Designing a nanobody against phospholipase A2 HDP-1P

The target was basic phospholipase A2 chain HDP-1P from Vipera nikolskii: NLFQFAKMINGKLGAFSVWNYISYGCYCGWGGQGTPKDATDRCCFVHDCCYGRVRGCNPKLAIYAYSFKKGNIVCGKNNGCLRDICECDRVAANCFHQNQNTYNKNYKFLSSSRCRQTSEQC

The starting nanobody, numbered sequentially along its chain, was: EVQLVESGGGLVQPGRSLTLSCAASGFVRGILSRGWYRQAPGKQRELVAAIDDEDTKYADSVKGRFTISRDNAKNSIYLQMNSLRPEDTALYYCAAIVLSGLNLRIYWGQGTQVTVSS

Structure prediction before any mutation:
């Protein structure tokens, strides 16, 4: 669920890191429209698309099993849609970590008016 | 829905202390983390301090001077601000990360002004 995803981000990137990804760019946080602003924003776009492919459970509410092993996110014993959700979240958290060097603080709290381009398709 | 109400701001001389308070109401069960942001004129909001069930975090500029704390019975957080400096002058916002409906969102208070001046 989204609570687990928030904790996963903090575990991968450091305590309180989720504060940096809630209202970032055009796709991180509430909704999504327009063209992703950068690599970090594209992590969120891809994550949104990943959730959109999940069938059989609600990605935002469903509780999956996961753990950290030597700093790596491990999706545990999950079946069906739970496995898919955990993988969506794991890939996104890793994507944030991989793209920290281009994180742009000017895209925090970006106005939705900056996201009025034609929405990119999954 | 979560509402956040700040209090405790004011005008103080350099070197003095203030305590800010923020009471949360509404759907408080959905709160994952709370914190204080501040915004000086012409600047972006910056995180000052954050707290969750396990940890606290502080901006480097306030470490050793500011302390965040909470009172779960009152659904409130506090910011004890000691050794205040003119550069701490800002509008201070209480903020919370909330799982509200099907989304994680940041909710904001209206802000409380802190002015540090001779």
């Amino acid at each position: 669920n989204l609570f687990q995803f928030a904790k996963m981000i903090n575990g991968k990137l450091g305590a309180f890191s989720v504060w940096n990804y809630i209202s970032y760019g055009c796709y991180c946080g509430w909704g999504g429209q327009g063209t992703p602003k950068d690599a970090t924003d594209r992590c969120c776009f891809v994550h949104d698309c990943c959730y959109g492919r999940v069938r059989g459970c609600n990605p935002k509410l469903a509780i999956y099993a996961y753990s950290f092993k030597k700093g790596n996110i491990v999706c545990g014993k999950n079946n069906g849609c739970l496995r898919d959700i955990c993988e969506c979240d794991r890939v996104a958290a890793n994507c944030f970590h991989q793209n920290q060097n281009t994180y742009n603080k000017n895209y925090k709290f970006l106005s939705s008016s900056r996201c009025r381009q034609t929405s990119e398709q999954c | 829905e979560v509402q956040l109400v700040e209090s405790g701001g004011g005008l103080v001389q350099p070197g003095r202390s203030l305590t800010l308070s923020c009471a949360a109401s509404g759907f408080v069960r959905g709160i994952l983390s709370r914190g204080w942001y501040r915004q000086a004129p012409g600047k972006q909001r910056e995180l000052v301090a954050a707290i969750d069930d396990e940890d606290t975090k502080y901006a480097d500029s306030v470490k050793g001077r500011f302390t965040i704390s909470r009172d779960n019975a009152k659904n409130s957080i506090y910011l004890q601000m000691n050794s205040l400096r003119p550069e701490d002058t800002a509008l201070y916002y209480c903020a919370a990360i909330v799982l509200s409906g099907l989304n994680l969102r940041i909710y904001w208070g209206q802000g409380t002004q802190v002015t540090v001046s001779s």

Every structure and outcome here was predicted by computer, with nothing measured in a lab.

The L32W/I51T variant's predicted grip on the target was looser than the starting design's. In CDR1, Leu32 had rested on target Phe3, and tryptophan also reached Ala6 and Val18, while CDR2 position 51 only grazed target Phe16 either way. CDR3 lost contacts with target Leu2, Trp30 and Lys60, so the bulky indole may have unsettled the fit, though Thr51 could also have been responsible.

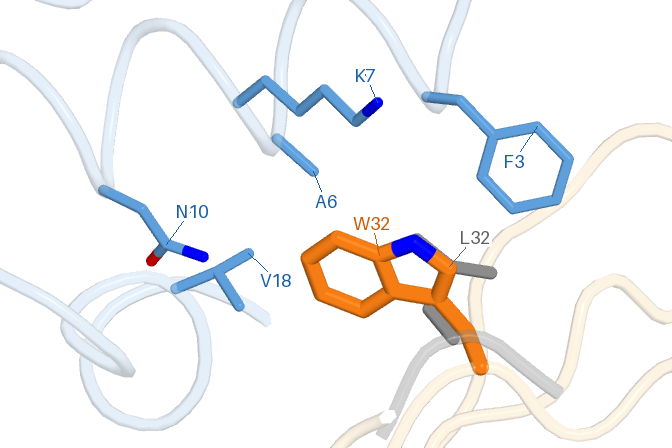
L32W beside target Phe3, Ala6 and Val18, with the old side chain gray, the new one orange and target residues blue. These views use one predicted model apiece and draw its polar contacts as dashes; the description keeps to bonds found in a majority of the models.

Benchmarked against the running best, still the starting design, L32V/L102Q ranked about equally for predicted binding. Valine kept the contact with target Phe3. In CDR3, Gln102 traded a backbone hydrogen bond to target Lys60 for a hydrogen bond to Asn58 while staying against Lys60 and Leu61, apparently an even exchange.

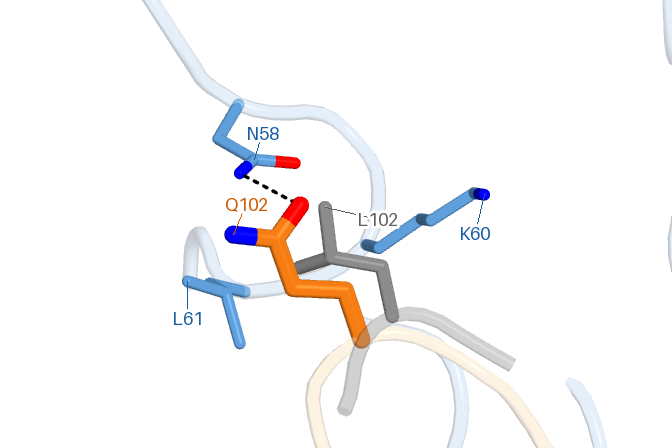
L102Q with target Asn58, Lys60 and Leu61.

D52V/A96F yielded a far looser predicted binder, with no reliable placement on the target. Asp52 in CDR2 had lain against target Phe16, and Ala96 in CDR3 had skimmed target Trp19. Without a trustworthy pose, the contacts could not explain the loss.

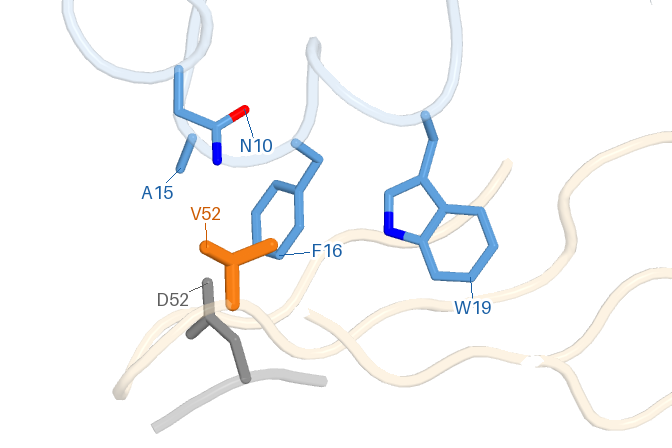
D52V with target Asn10, Ala15, Phe16 and Trp19.

With D55G/S100R in place, modelled binding stayed about level. Glycine gave up most of CDR2 Asp55's contact with target Phe16, and CDR3 position 100 found no consistent partner as serine or arginine. Neither original side chain seemed essential.

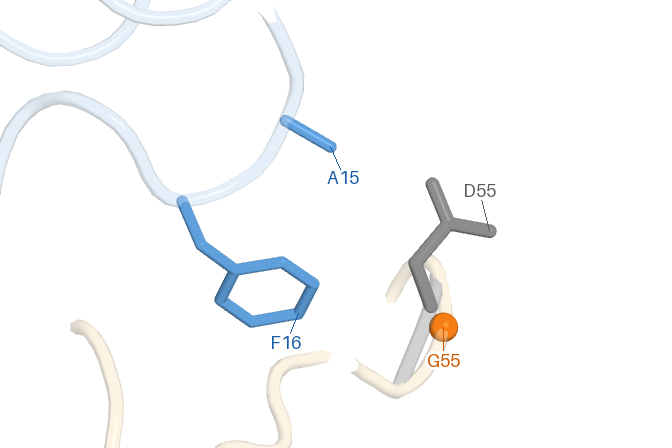
D55G with target Ala15 and Phe16.

G35L/A96M was strongly unfavorable for predicted binding and left no dependable pose. Gly35 in CDR1 and Ala96 in CDR3 had both just brushed target Trp19, so larger side chains may have crowded the nanobody around that indole.

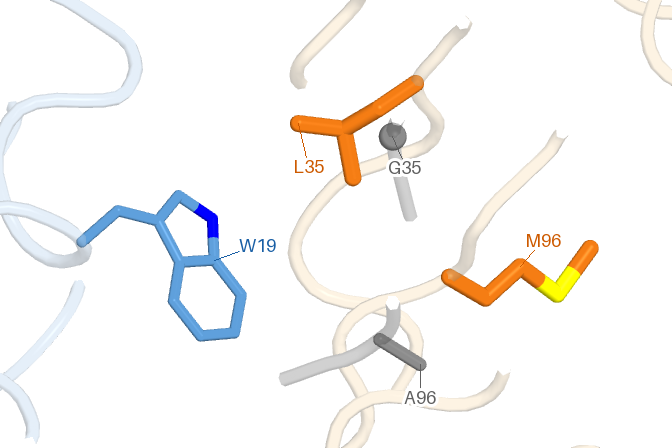
G35L and A96M with target Trp19.

L32Y/I51M, placed in the running best, shifted computed binding unfavorably. Tyr32 kept target Phe3, added Ala6 and hydrogen-bonded to Asn10, while Met51 stayed peripheral to target Phe16. However, binder Leu102 left target Leu61 and binder Ile106 left target Trp19, losses that may have outweighed the gains.

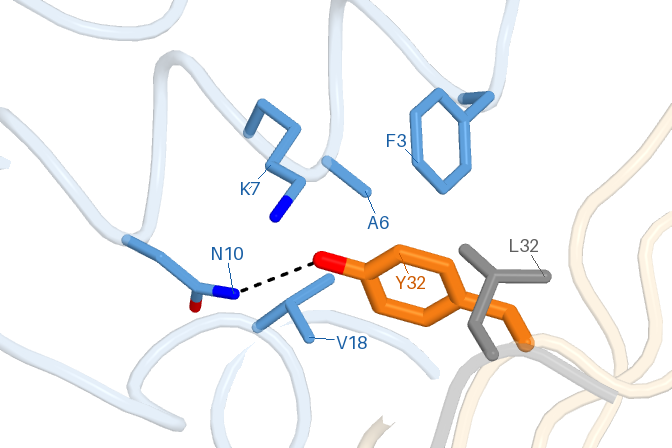
L32Y with target Phe3, Ala6 and Asn10.

The K57Y/N103Q variant's expected grip was neither tighter nor looser than before. In CDR2, Tyr57 lay against target Phe16 as lysine had. In CDR3, Gln103 kept target Trp30 but lost asparagine's hydrogen bond to Lys60. New contacts elsewhere, including framework Leu47 on target Trp19, may have compensated.

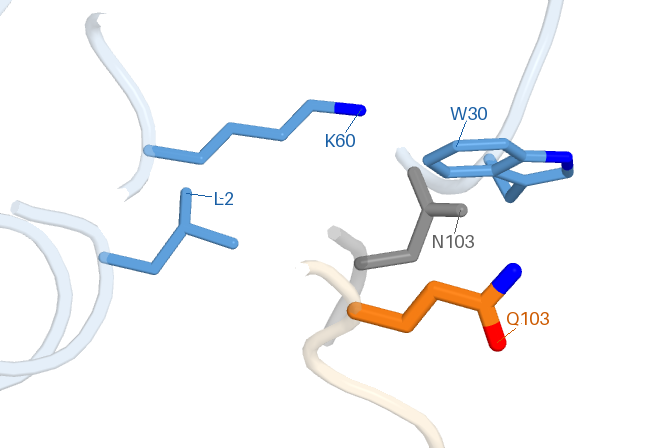
N103Q with target Leu2, Trp30 and Lys60.

Against the running best, R34E/L104Y ranked lower for predicted binding. CDR3 Leu104 had touched only target Ile22, whereas tyrosine added Leu2, Phe5 and Ala6 and hydrogen-bonded to the target backbone. These richer contacts did not explain the decline. CDR1 position 34 hardly met target Trp19 in either form, but its charge reversal might have mattered indirectly.

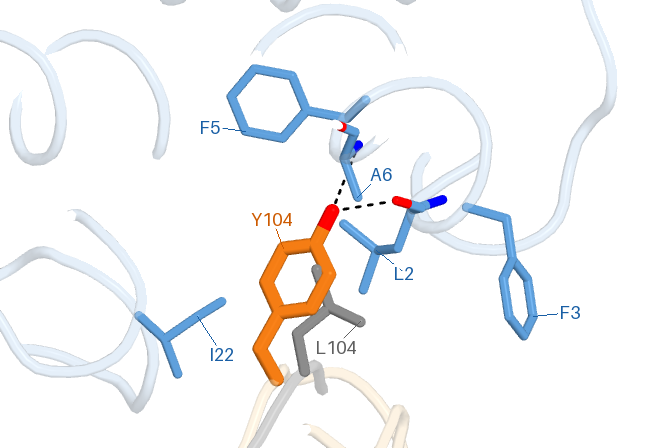
L104Y with target Leu2, Phe5, Ala6 and Ile22.

L32F/K57Y, applied to the still unchanged starting design, yielded a tighter predicted binder and became the running best. Where leucine had met only target Phe3, Phe32 spread across Phe3, Ala6, Lys7 and Val18, plausibly because a flat, nonpolar ring suited this helical surface. Tyr57 stayed on target Phe16, and binder Leu47 gained target Trp19. K57Y had been neutral alongside N103Q, which pointed toward Phe32 without isolating it.

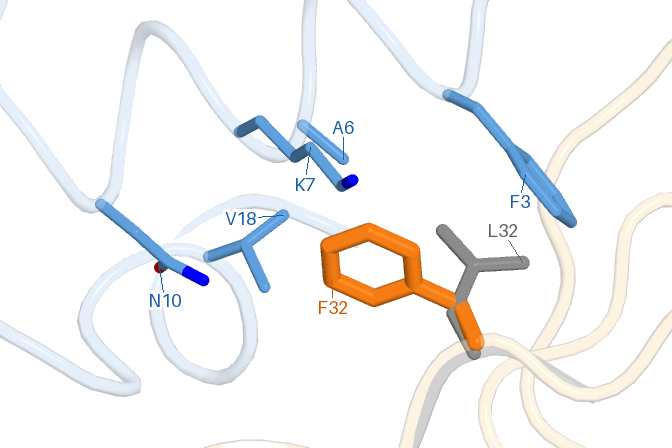
L32F with target Phe3, Ala6, Lys7 and Val18.

With A50Y/I97W in place, modelled binding fell sharply and the pose became uncertain. Ala50 in CDR2 had fitted against target Phe16 and Trp19, and Ile97 in CDR3 against target Trp19 and Ile22. There was probably no room for two large rings in that close packing.

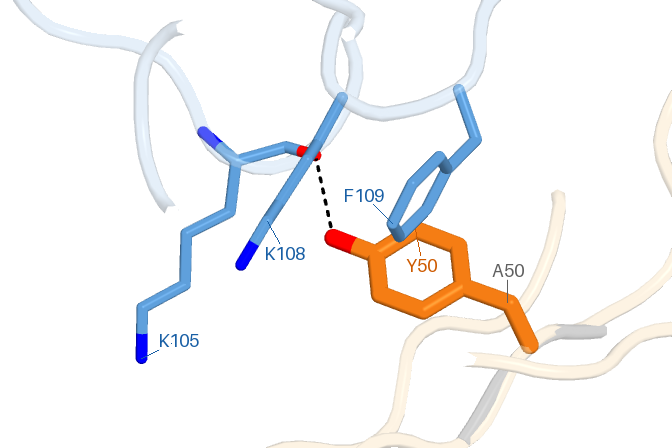
A50Y with target Lys105, Lys108 and Phe109, the old binder superposed on the new pose.

D55G/N103E was slightly favorable for predicted binding and was carried forward. Gly55 again drew away from target Phe16. Asn103 had touched target Trp30 and hydrogen-bonded to Lys60, whereas glutamate only skirted both, although binder Leu102 gained contact with that lysine. Attraction between the new carboxylate and the basic target was a possible reason, but the contacts did not establish it.

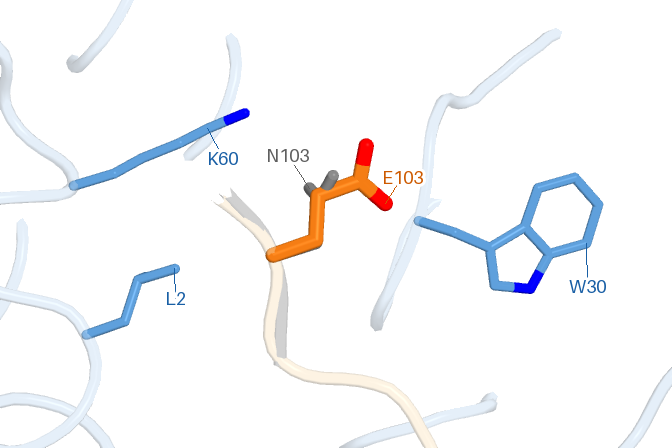
N103E with target Leu2, Trp30 and Lys60.

G35M/L99M, placed in the new running best, shifted computed binding very unfavorably, leaving no credible pose. Leu99 in CDR3 had covered target Leu2 and Phe3. Both variants that enlarged Gly35 had now collapsed, suggesting limited space near target Trp19, though each carried another substitution.

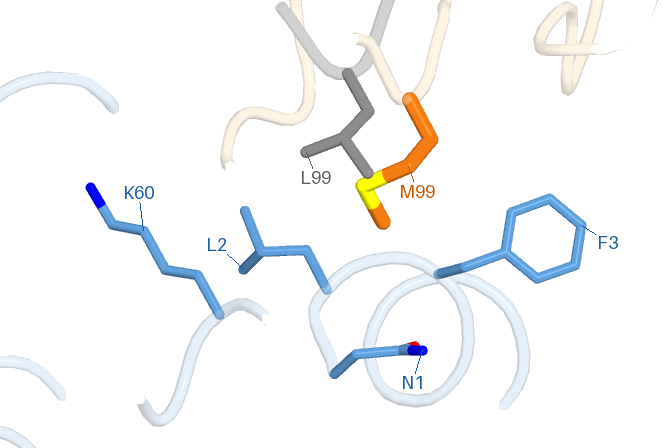
L99M with target Leu2, Phe3 and Lys60.

The I51R/Y57V variant's predicted grip was far looser. Val57 still met target Phe16 and Arg51 remained marginal to it, but binder Phe32, Leu47 and Leu102 lost target Val18, Trp19 and Lys60, respectively. A charge replacing the probably inward-facing Ile51 may have disturbed CDR2, or valine may have been a poor stand-in for the ring.

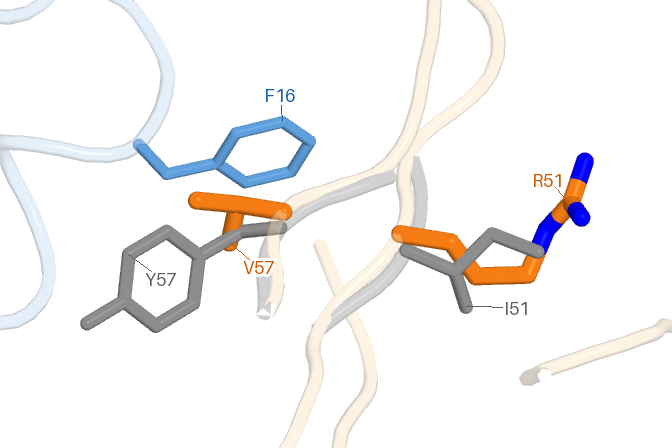
Y57V and I51R with target Phe16.

Compared with the running best, F32Y/Y57K ranked lower for modelled binding. Tyr32 again hydrogen-bonded to target Asn10 but lacked phenylalanine's contact with Val18. Lys57 kept target Phe16, while binder Leu47 lost target Trp19. Both Tyr32 variants had declined, hinting that the hydroxyl was a poor trade for nonpolar packing, although neither tested it alone.

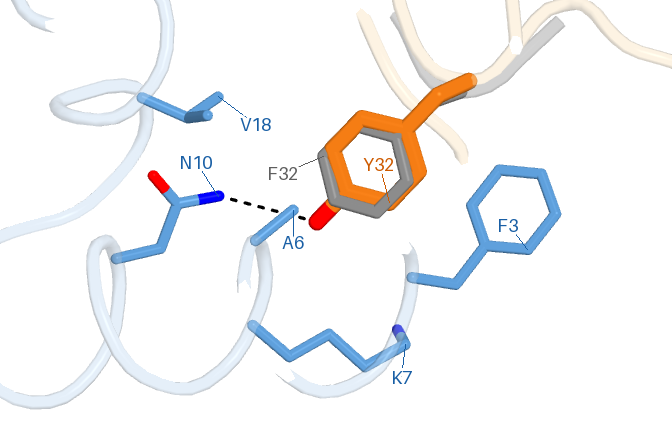
F32Y with target Phe3, Lys7, Asn10 and Val18.

R34M/E103Q yielded a binder predicted to be about equivalent to the running best, and was not kept. Met34 stayed as marginal to target Trp19 as arginine had been. Gln103 settled more fully on target Trp30 than glutamate had, perhaps offsetting the lost negative charge.

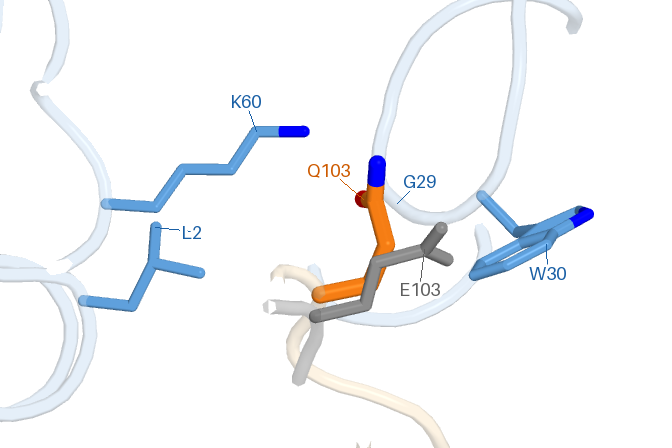
E103Q with target Leu2, Trp30 and Lys60.

With A96E/L104Y in place, expected binding fell. Leu104 had by now been touching target Leu2, Phe3 and Ile22, and tyrosine exchanged Phe3 for Gly29. Glu96, like alanine, scarcely reached target Trp19, and binder Ile106 lost target Phe109. Either a poorly accommodated charge or the larger ring could have strained CDR3.

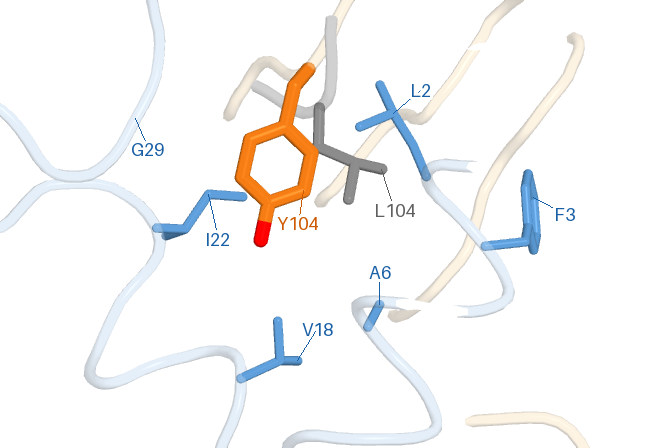
L104Y with target Leu2, Phe3, Ile22 and Gly29.

F32L/E103W was unfavorable for predicted binding. Leu32 retreated to target Phe3 alone, giving up Ala6, Lys7 and Val18, while Trp103 lay against target Trp30 and Lys60, which glutamate had only grazed. The result fitted an important role for Phe32, though position 103 also lost its charge.

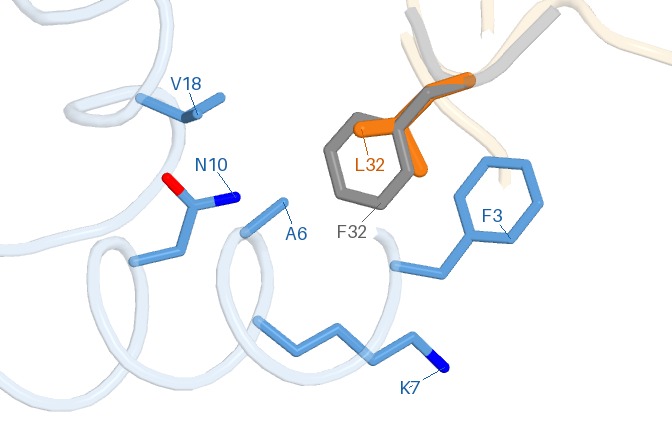
F32L with target Phe3, Ala6, Lys7 and Val18.

G30N/L102G, placed in the running best, shifted computed binding slightly for the better and was kept. In CDR1, Asn30 merely brushed target Phe3, as glycine had, while Gly102 surrendered leucine's packing on target Lys60 and Leu61. The contacts offered no explanation for the small gain.

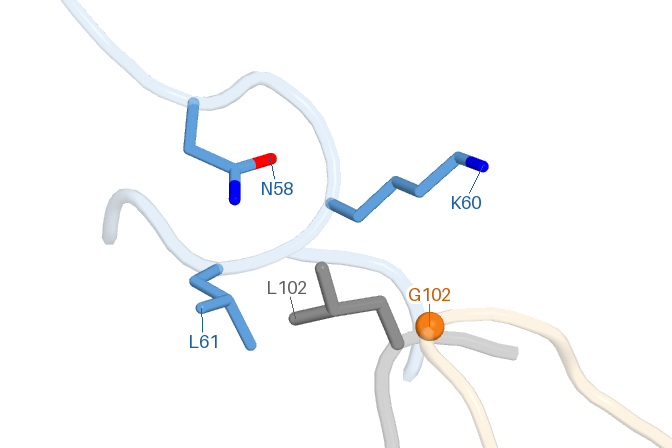
L102G with target Asn58, Lys60 and Leu61.

The R34F/R105Y variant's predicted grip was looser than before. Phe34 remained at the fringe of target Trp19, and Tyr105 in CDR3 lay on target Trp30 as arginine had. Binder Ile97 lost target Ile22, possibly through a small loop shift, but neither substitution could be singled out.

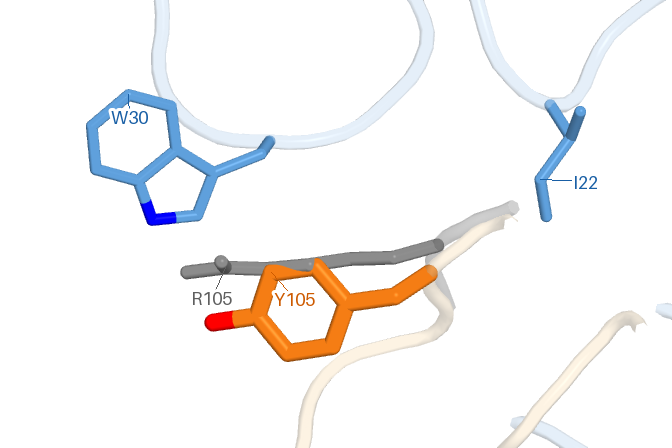
R105Y with target Ile22 and Trp30.

The best design overall carried G30N/L32F/D55G/K57Y/L102G/N103E, had a confidently modelled interface and ranked far above the start for predicted binding: EVQLVESGGGLVQPGRSLTLSCAASGFVRNIFSRGWYRQAPGKQRELVAAIDDEGTYYADSVKGRFTISRDNAKNSIYLQMNSLRPEDTALYYCAAIVLSGGELRIYWGQGTQVTVSS

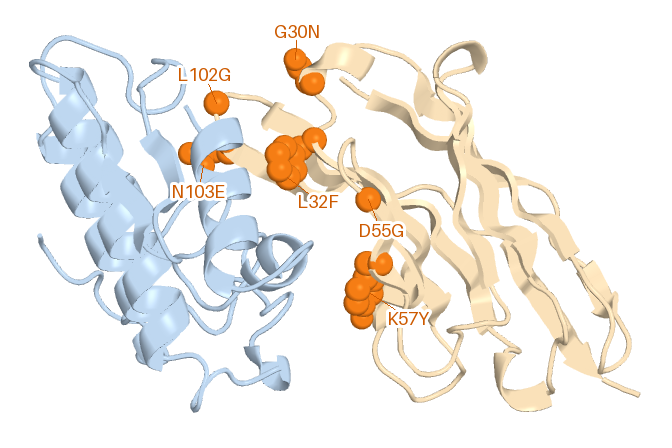
The final complex, with the target pale blue, the binder pale orange and side chains that differ from the start as orange spheres.

The predictions favored a largely nonpolar binding face built around target Trp19. That indole was surrounded by binder Tyr37, Leu47, Ala50, Ala95, Ile97 and Ile106, and hydrogen-bonded to binder Ser33. Phenylalanine was the preferred residue at binder position 32, spanning target Phe3, Ala6, Lys7 and Val18, in combination with Tyr57 on target Phe16. Binder leucines 99 and 104 covered target Leu2 and Phe3, and framework aromatics Tyr37 and Trp108 met target Phe109. Binder Glu103 and Arg105 lay on target Trp30, with Glu103 forming a salt bridge to target Lys60 in the final model, although a Gln103 variant had done about as well. Binder positions 55 and 102 tolerated glycine.

The predictions disfavored variants that enlarged binder Gly35, Ala50, Ala96 or Ile97 near target Trp19, replaced binder Ile51, or put tryptophan or tyrosine at 32 or tyrosine at 104. Because substitutions always came in pairs, these preferences remained inferences. Added contacts at one position often came with lower predicted binding when packing was lost elsewhere.